Designing a nanobody against bacterial thioredoxin

A lysine projects from a strand of bacterial thioredoxin, offering a binder both a positive charge and a long hydrocarbon stem. Four side chains of our starting nanobody gather around it.

The target sequence: MASAKEISDNEFNDEVLNSDKVVLVDFWAPWCGPCQAMGSILDKVAEYLKEIKFVKVNVDENPEASNTFGVMSIPTLLIFKEGKVADQMIGLQSEDALKKKLSQIK

The starting nanobody: QVQLVESGGGLVRPGGSLRLSCAASGSTLTFVLMGWYRQAPGKQRELVARITSGGRPKYADSVKGRFTISRDNAKNAVYLQMNSLKPEDTAVYYCNAYSTEGGPEDYWGQGTQVTVSS

This is the structural model for those sequences.
Amino acid sequence: MASAKEISDNEFNDEVLNSDKVVLVDFWAPWCGPCQAMGSILDKVAEYLKEIKFVKVNVDENPEASNTFGVMSIPTLLIFKEGKVADQMIGLQSEDALKKKLSQIK
Amino acid sequence: QVQLVESGGGLVRPGGSLRLSCAASGSTLTFVLMGWYRQAPGKQRELVARITSGGRPKYADSVKGRFTISRDNAKNAVYLQMNSLKPEDTAVYYCNAYSTEGGPEDYWGQGTQVTVSS
Repeated sequence: MASAKEISDNEFNDEVLNSDKVVLVDFWAPWCGPCQAMGSILDKVAEYLKEIKFVKVNVDENPEASNTFGVMSIPTLLIFKEGKVADQMIGLQSEDALKKKLSQIK
Repeated sequence: QVQLVESGGGLVRPGGSLRLSCAASGSTLTFVLMGWYRQAPGKQRELVARITSGGRPKYADSVKGRFTISRDNAKNAVYLQMNSLKPEDTAVYYCNAYSTEGGPEDYWGQGTQVTVSS
């Protein structure tokens, strides 16, 4: 089962902004129950959508990216294309909703 | 009103050099990304180089080793040093700046022509 790569604020430029792939960023925290459910769904989707890069950012330890991109609640998923925000999903998303949104980015 | 003003384009022979400059005026916005795109006749606009506010550059494969991007955050300016120019570099070069202050927004310059010909 694939797992989203956990990244820090120091890695964000290289892993997200300068990526050649579409990147989905999961903003989460350990105290957030719905974030855990979102993470499990993302792990399933990542196995089938190999062309998309999945990363996660713990907002308690890494506040810079969430501040820069205006993330006000968790879980929040930001989808980056060519270093810019292409879409946003706030709150827990079903696997089907996630797959549909990601198919529309391309 | 954010306005991106490009300069430095022109006609140059193969093997020559040009330096493109772009400054953002009319705003105190901080730009997460600044960069250069180009479009040749009949082709789609493509990334040439971009640089994060933290100074991390990214280059198209076709320009690596020949072009160098830099920025001056205090001036909200971005620069592209283009060396060893080739005819295939001929295009309109567009300045781009991306801000997230007040929501994600792209700003584009009007473009500057670069022509590499003997």

Every structure and binding effect here is computed, not measured. Numbering runs sequentially along each chain and follows no antibody scheme.

That lysine is target K84, met by binder L33 from CDR1 and N96, Y98 and D106 from CDR3. CDR2 lies along the target's stretch from N13 to D20. Each design makes its swaps in the incumbent, the best nanobody so far.

1. Binder R50 hydrogen-bonds to the backbone of target L17 and E82, N96 bonds to target K84, and G55 has no steady partner. Do we gain affinity from R to Q at position 50, G to N at 55 and N to D at 96? No, predicted affinity falls sharply. No reliable binding arrangement emerges, so we cannot divide the blame.

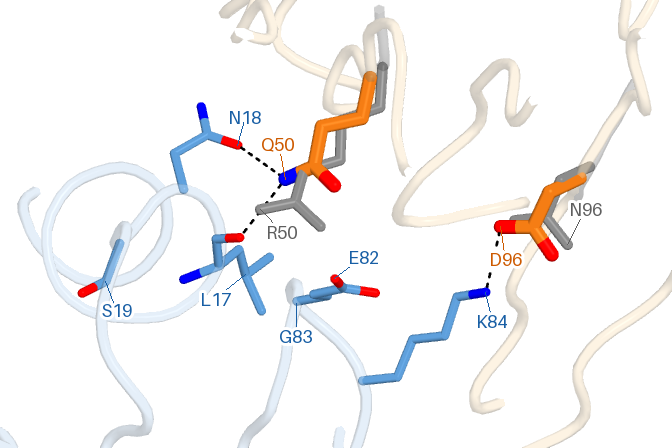
R to Q at 50 and N to D at 96 near target L17, E82 and K84, with old side chains gray, new ones orange and target residues blue. Only one of the repeated predictions is pictured each time, with dashes for its possible hydrogen bonds; the discussion ignores those that don't recur across predictions.

2. What should we expect from R to Q at position 50, E to D at 101 and G to P at 102, where only the arginine steadily touches the target? Binding is expected to diminish. Perhaps the shorter glutamine cannot bridge target L17 and E82 as arginine does.

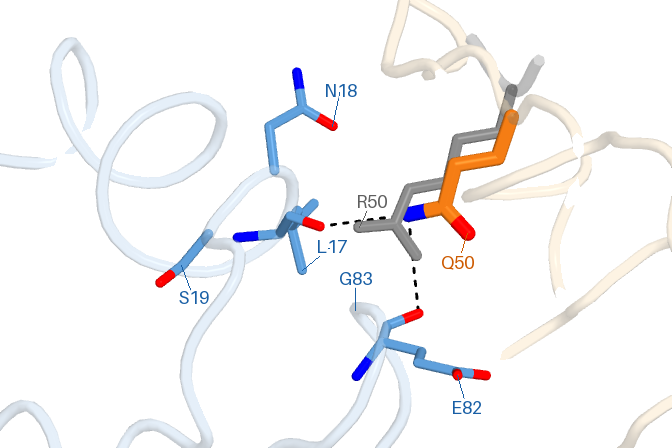
R to Q at 50, beside target L17, N18 and E82.

3. Does the interaction weaken with just R to Q at position 50 and N to D at 96, changing the partners of target L17, E82 and K84? Yes, it is predicted to weaken. Aspartate could pair with the lysine, but the complex is too uncertain to show this.

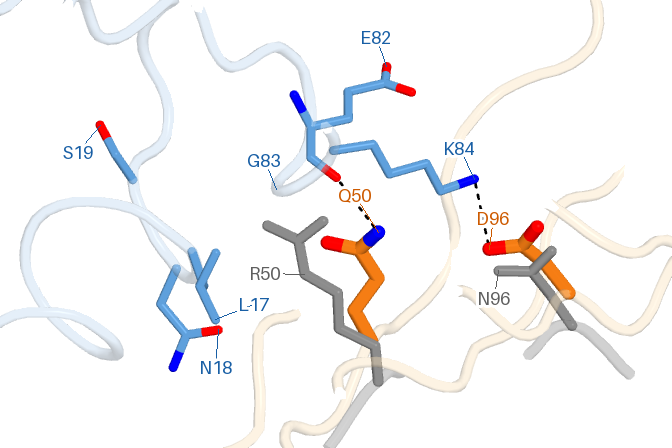
R to Q at 50 and N to D at 96, with target L17, E82 and K84.

4. Does affinity rise if we again replace the bridging arginine, R to Q at position 50, and add G to P at the uncontacted position 102? No, computed affinity drops steeply. Proline can stiffen a loop, yet this nanobody finds no dependable seat.

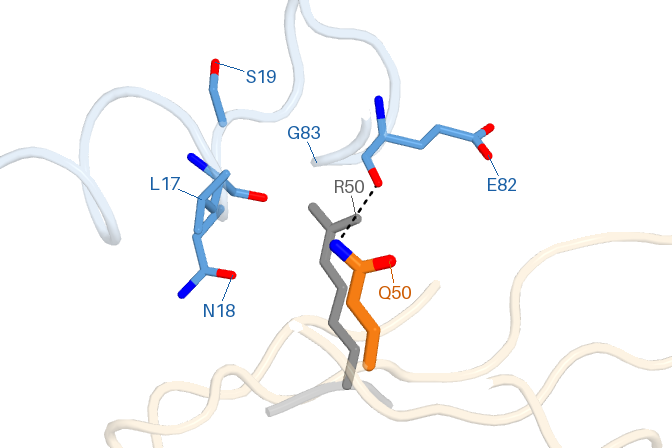
R to Q at 50, facing target L17, E82 and G83.

5. Binder N96 bonds to target K84, while Y98 rests against that lysine and bonds to the backbone of target V85. What follows from N to K at position 96 and Y to F at 98? We expect weaker binding. The geometry is unresolved, but adjacent positive charges and a missing hydroxyl are both plausible costs.

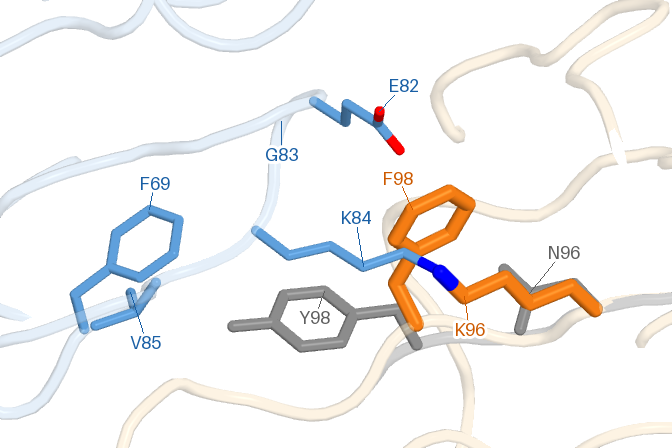
N to K at 96 and Y to F at 98, overlaid on the earlier pose near target K84 and V85.

6. Binder G54 only grazes target N13. Does G to S at position 54 loosen the complex when joined by R to Q at 50, the link to target L17 and E82? Yes, the predicted loss is large, and the placement is doubtful. Suspicion falls on the recurring glutamine, though we have not seen it alone.

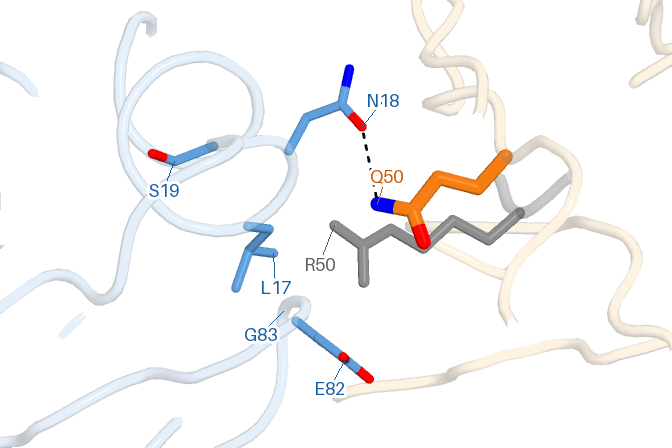
R to Q at 50, among target L17, S19 and E82.

7. Binder N96 bonds to target K84, G102 has no steady partner, and P104 brushes target V85. Is affinity gained by N to D at position 96, G to P at 102 and P to R at 104? Yes, predicted affinity improves, and all three swaps enter the incumbent. D96 forms a salt bridge with target K84, while R104 lies against target V85 and hydrogen-bonds to target Q88 and the F69 backbone. P102 makes no lasting contact. The gains probably outweigh two losses: binder L33 leaves target K84, and binder K58 drops its bond to the backbone of target N18.

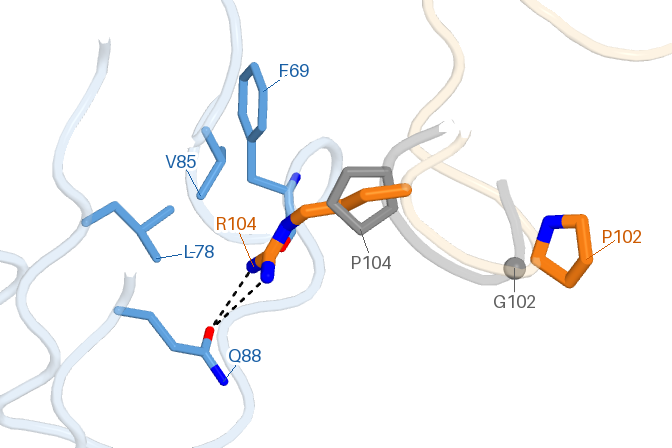
P to R at 104 and G to P at 102, with target F69, V85 and Q88.

8. Binder L33 now rests on target G83, and R50 still spans target L17 and E82. What is the effect of L to R at position 33 with R to Q at 50? Binding is expected to diminish greatly. We get no trustworthy structure, though a long cation may sit badly so near target K84.

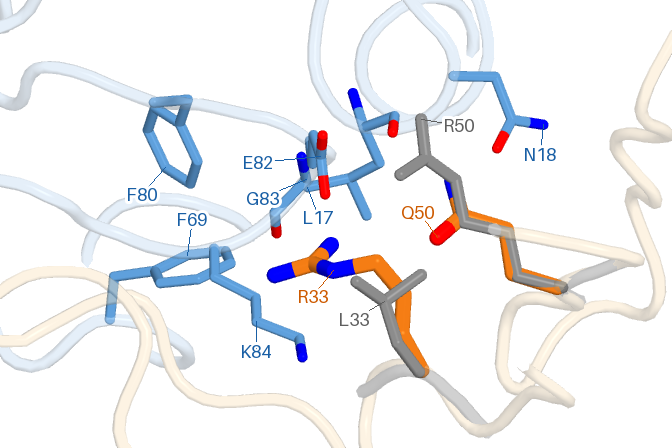
L to R at 33 and R to Q at 50, overlaid on the earlier pose near target L17, G83 and K84.

9. Binder K58 leans on target N18 and pairs with target D20. Does K to T at position 58, with R to M at the backbone-binding position 50, weaken the interaction? Yes, severely, by prediction. The new contacts are uncertain, but methionine cannot donate arginine's hydrogen bonds, and threonine cannot keep a salt bridge.

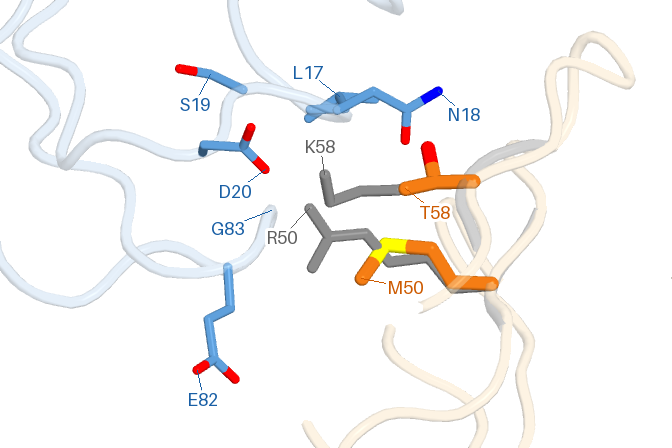
R to M at 50 and K to T at 58, overlaid on the earlier pose near target L17, D20 and E82.

10. With R50 holding target L17 and E82, and G55 still unpartnered, do R to Q at position 50 and G to N at 55 raise affinity? Yes, predicted affinity improves greatly, and this becomes the incumbent. Q50 keeps the backbone bond to target L17 and adds a bond to target N18, while binder K58 gains one to the backbone of target S19. N55 has no steady contact. Notice that this differs from the first design only by P102 and R104. The remodelled CDR3 may hold the nanobody where glutamine can be useful.

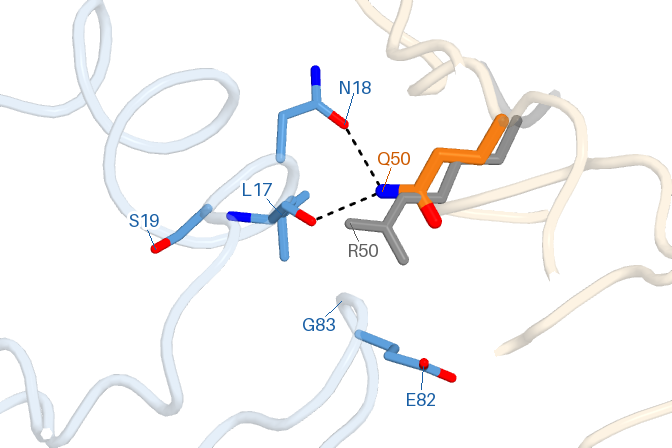
R to Q at 50, alongside target L17, N18 and S19.

11. Binder G54 skims target N13, and D106 forms a salt bridge with target K84. What do G to D at position 54 and D to M at 106 do? We expect much weaker binding. No clear arrangement emerges; likely causes include the lost charge pair and a new acid in the neighbourhood of target D14.

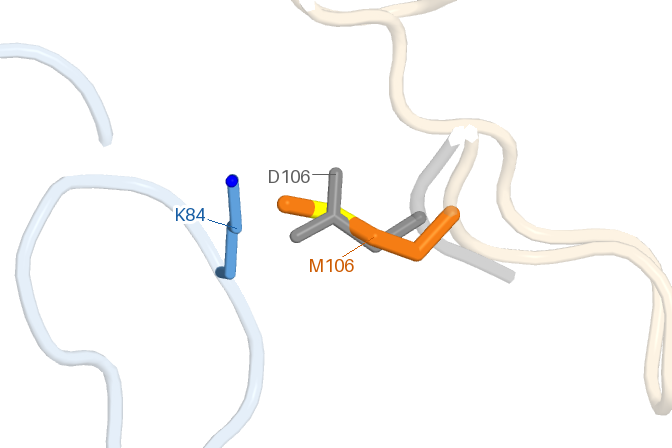
D to M at 106, overlaid on the earlier pose beside target K84.

12. Binder T52 bonds to target N13 and nestles against target L17, while Y98 holds target K84 and V85. Does the interaction suffer from T to I at position 52 and Y to R at 98? Yes, the computed loss is large. Without a settled structure, we can only infer that isoleucine forfeits a hydrogen bond and arginine repels the lysine.

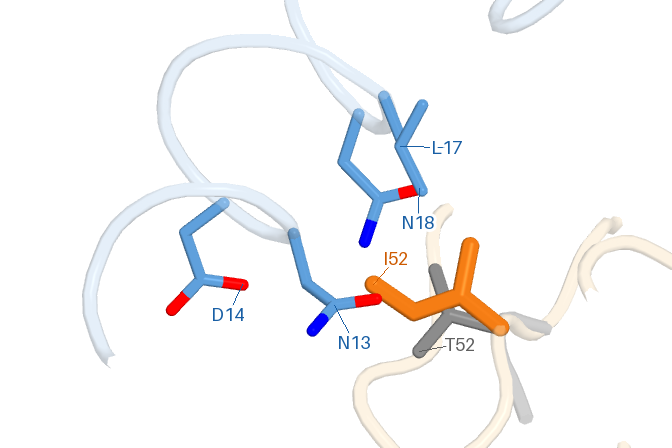
T to I at 52, overlaid on the earlier pose near target N13 and L17.

13. Binder Q50 engages target L17 and N18, D96 target K84, and R104 target F69, V85 and Q88. Is there a gain from Q to R at position 50, D to N at 96 and R to P at 104? No, predicted affinity falls sharply. R50 and N96 resume their original contacts, and P104 holds nothing steadily. N55 and P102 remain, so those two appear insufficient by themselves.

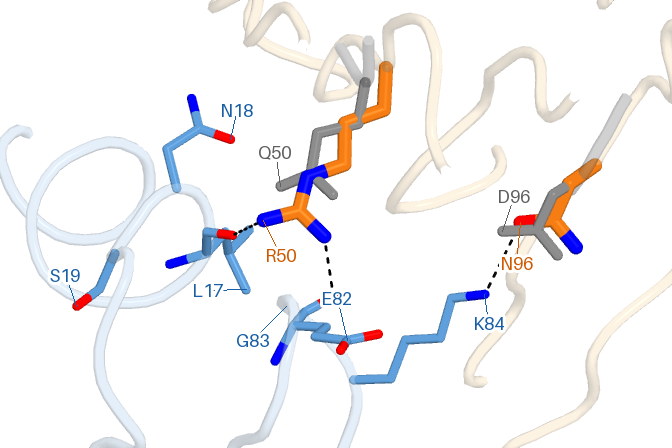
Q to R at 50 and D to N at 96, with target L17, N18, E82 and K84.

14. Binder Q50 bonds to target L17 and N18, and P57 only just reaches the latter. How should binding respond to Q to Y at position 50 and P to Y at 57? It is expected to diminish greatly. The fit is unresolved, but two large rings may crowd this polar patch, and losing proline may loosen the loop.

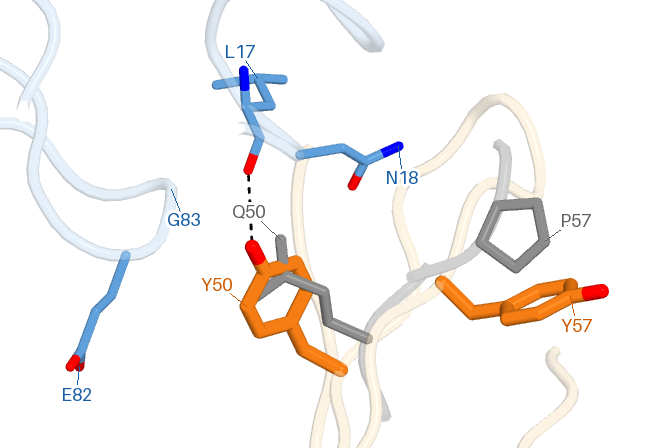
Q to Y at 50 and P to Y at 57, near target L17, N18 and E82.

15. Binder T100 bonds to the backbone of target T68 and rests on target F69; R104 reaches target F69, V85 and Q88. Do T to V at position 100 and R to E at 104 weaken the interaction? Yes, the predicted weakening is large. V100 still touches target F69 but loses the hydrogen bond, and E104 merely grazes target V85. Keeping the shape at 100 apparently cannot offset the bonds lost at both positions.

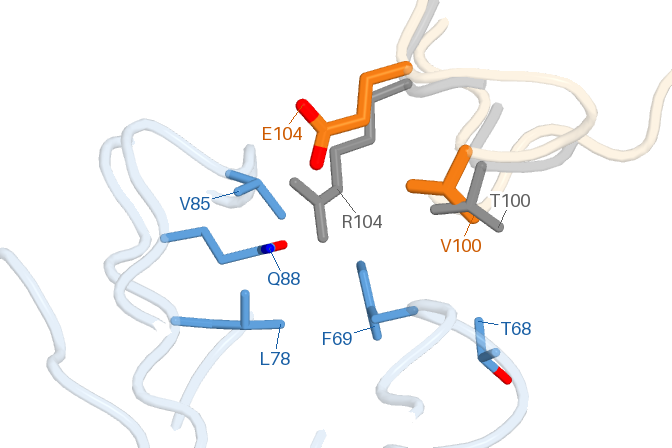
T to V at 100 and R to E at 104, with target T68, F69, V85 and Q88.

16. Binder T30 has no steady partner, and G54 lightly touches target N13. Does affinity improve with T to S at position 30 and G to S at 54? Yes, predicted affinity improves, and both swaps join the incumbent. Neither serine adds a contact, so the interface does not explain this gain.

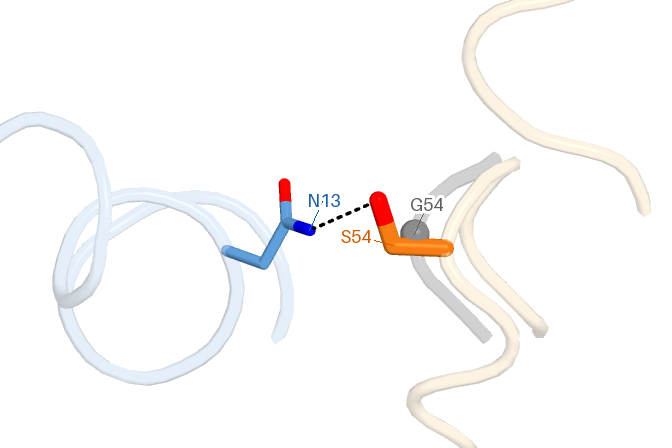
G to S at 54, beside target N13.

17. Together, binder T100, R104 and D106 hold target T68, F69, K84, V85 and Q88. What comes of T to N at position 100, R to N at 104 and D to L at 106? Expected binding drops steeply. The placement is unreliable, plausibly because arginine's reach and aspartate's salt bridge disappear together.

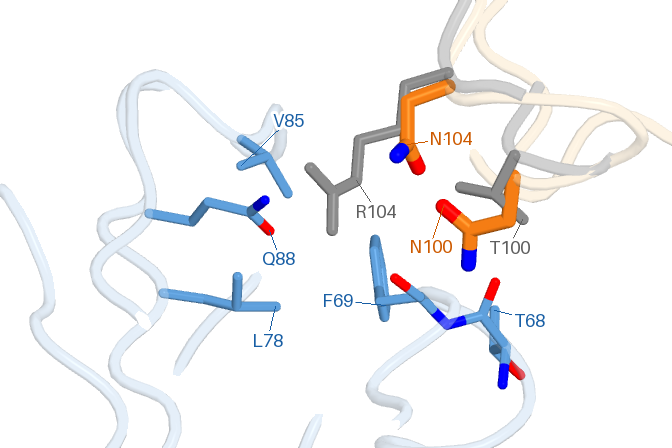
T to N at 100 and R to N at 104, overlaid on the earlier pose near target T68, F69 and Q88.

18. Binder T52 touches target N13 and L17, and D96 pairs with target K84. Do T to V at position 52 and D to L at 96 loosen the complex? Yes, modelled binding is far weaker. We cannot trust the geometry, but both swaps put hydrocarbon where a polar group had a partner, which probably contributes.

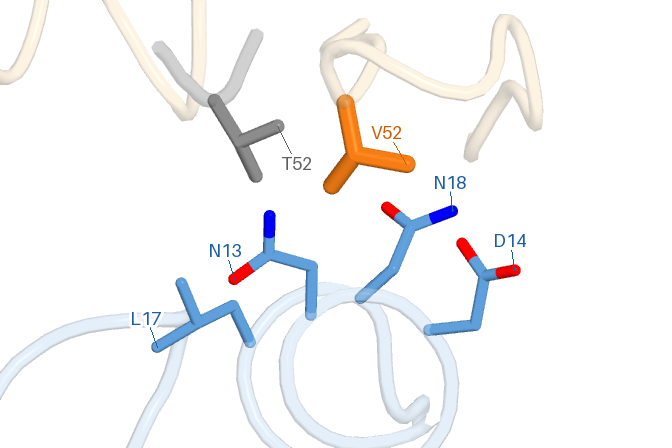
T to V at 52, near target N13, D14 and L17.

The best design overall is the sixteenth, predicted to bind far better than the start. It carries S30, Q50, S54, N55, D96, P102 and R104, and its interface is modelled with confidence.

Its sequence: QVQLVESGGGLVRPGGSLRLSCAASGSTLSFVLMGWYRQAPGKQRELVAQITSSNRPKYADSVKGRFTISRDNAKNAVYLQMNSLKPEDTAVYYCDAYSTEPGREDYWGQGTQVTVSS

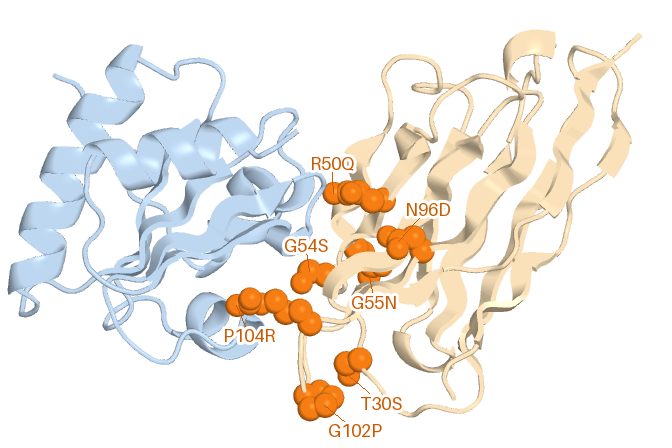
The final complex, with the target pale blue, the binder pale orange and side chains that differ from the start as orange spheres.

So what does this target want? Around target K84, the predictions favor aspartates at binder positions 96 and 106 to meet the charge, and tyrosine at 98 to lie alongside while bonding to the strand's backbone. Nearby, they favor threonine at 100 for target T68 and F69, and a long arginine at 104 reaching target F69, V85 and Q88. In the final model, binder L33 also covers target G83, and framework Y37 bonds to target E82.

Along target N13 to D20, the favored partners are polar: threonine at 52, arginine at 56 opposite target D14, and lysine at 58 opposite target D20. Glutamine at 50 is favored only in company with N55 and the remodelled CDR3, so a swap that loses in one setting can deserve another look.

The predictions disfavor designs that crowd target K84 with positive charge, put bulky rings at 50 and 57, or trade bonded polar groups for hydrophobic ones. Because every design combines swaps, these preferences are firmer for groups of residues than for any single one.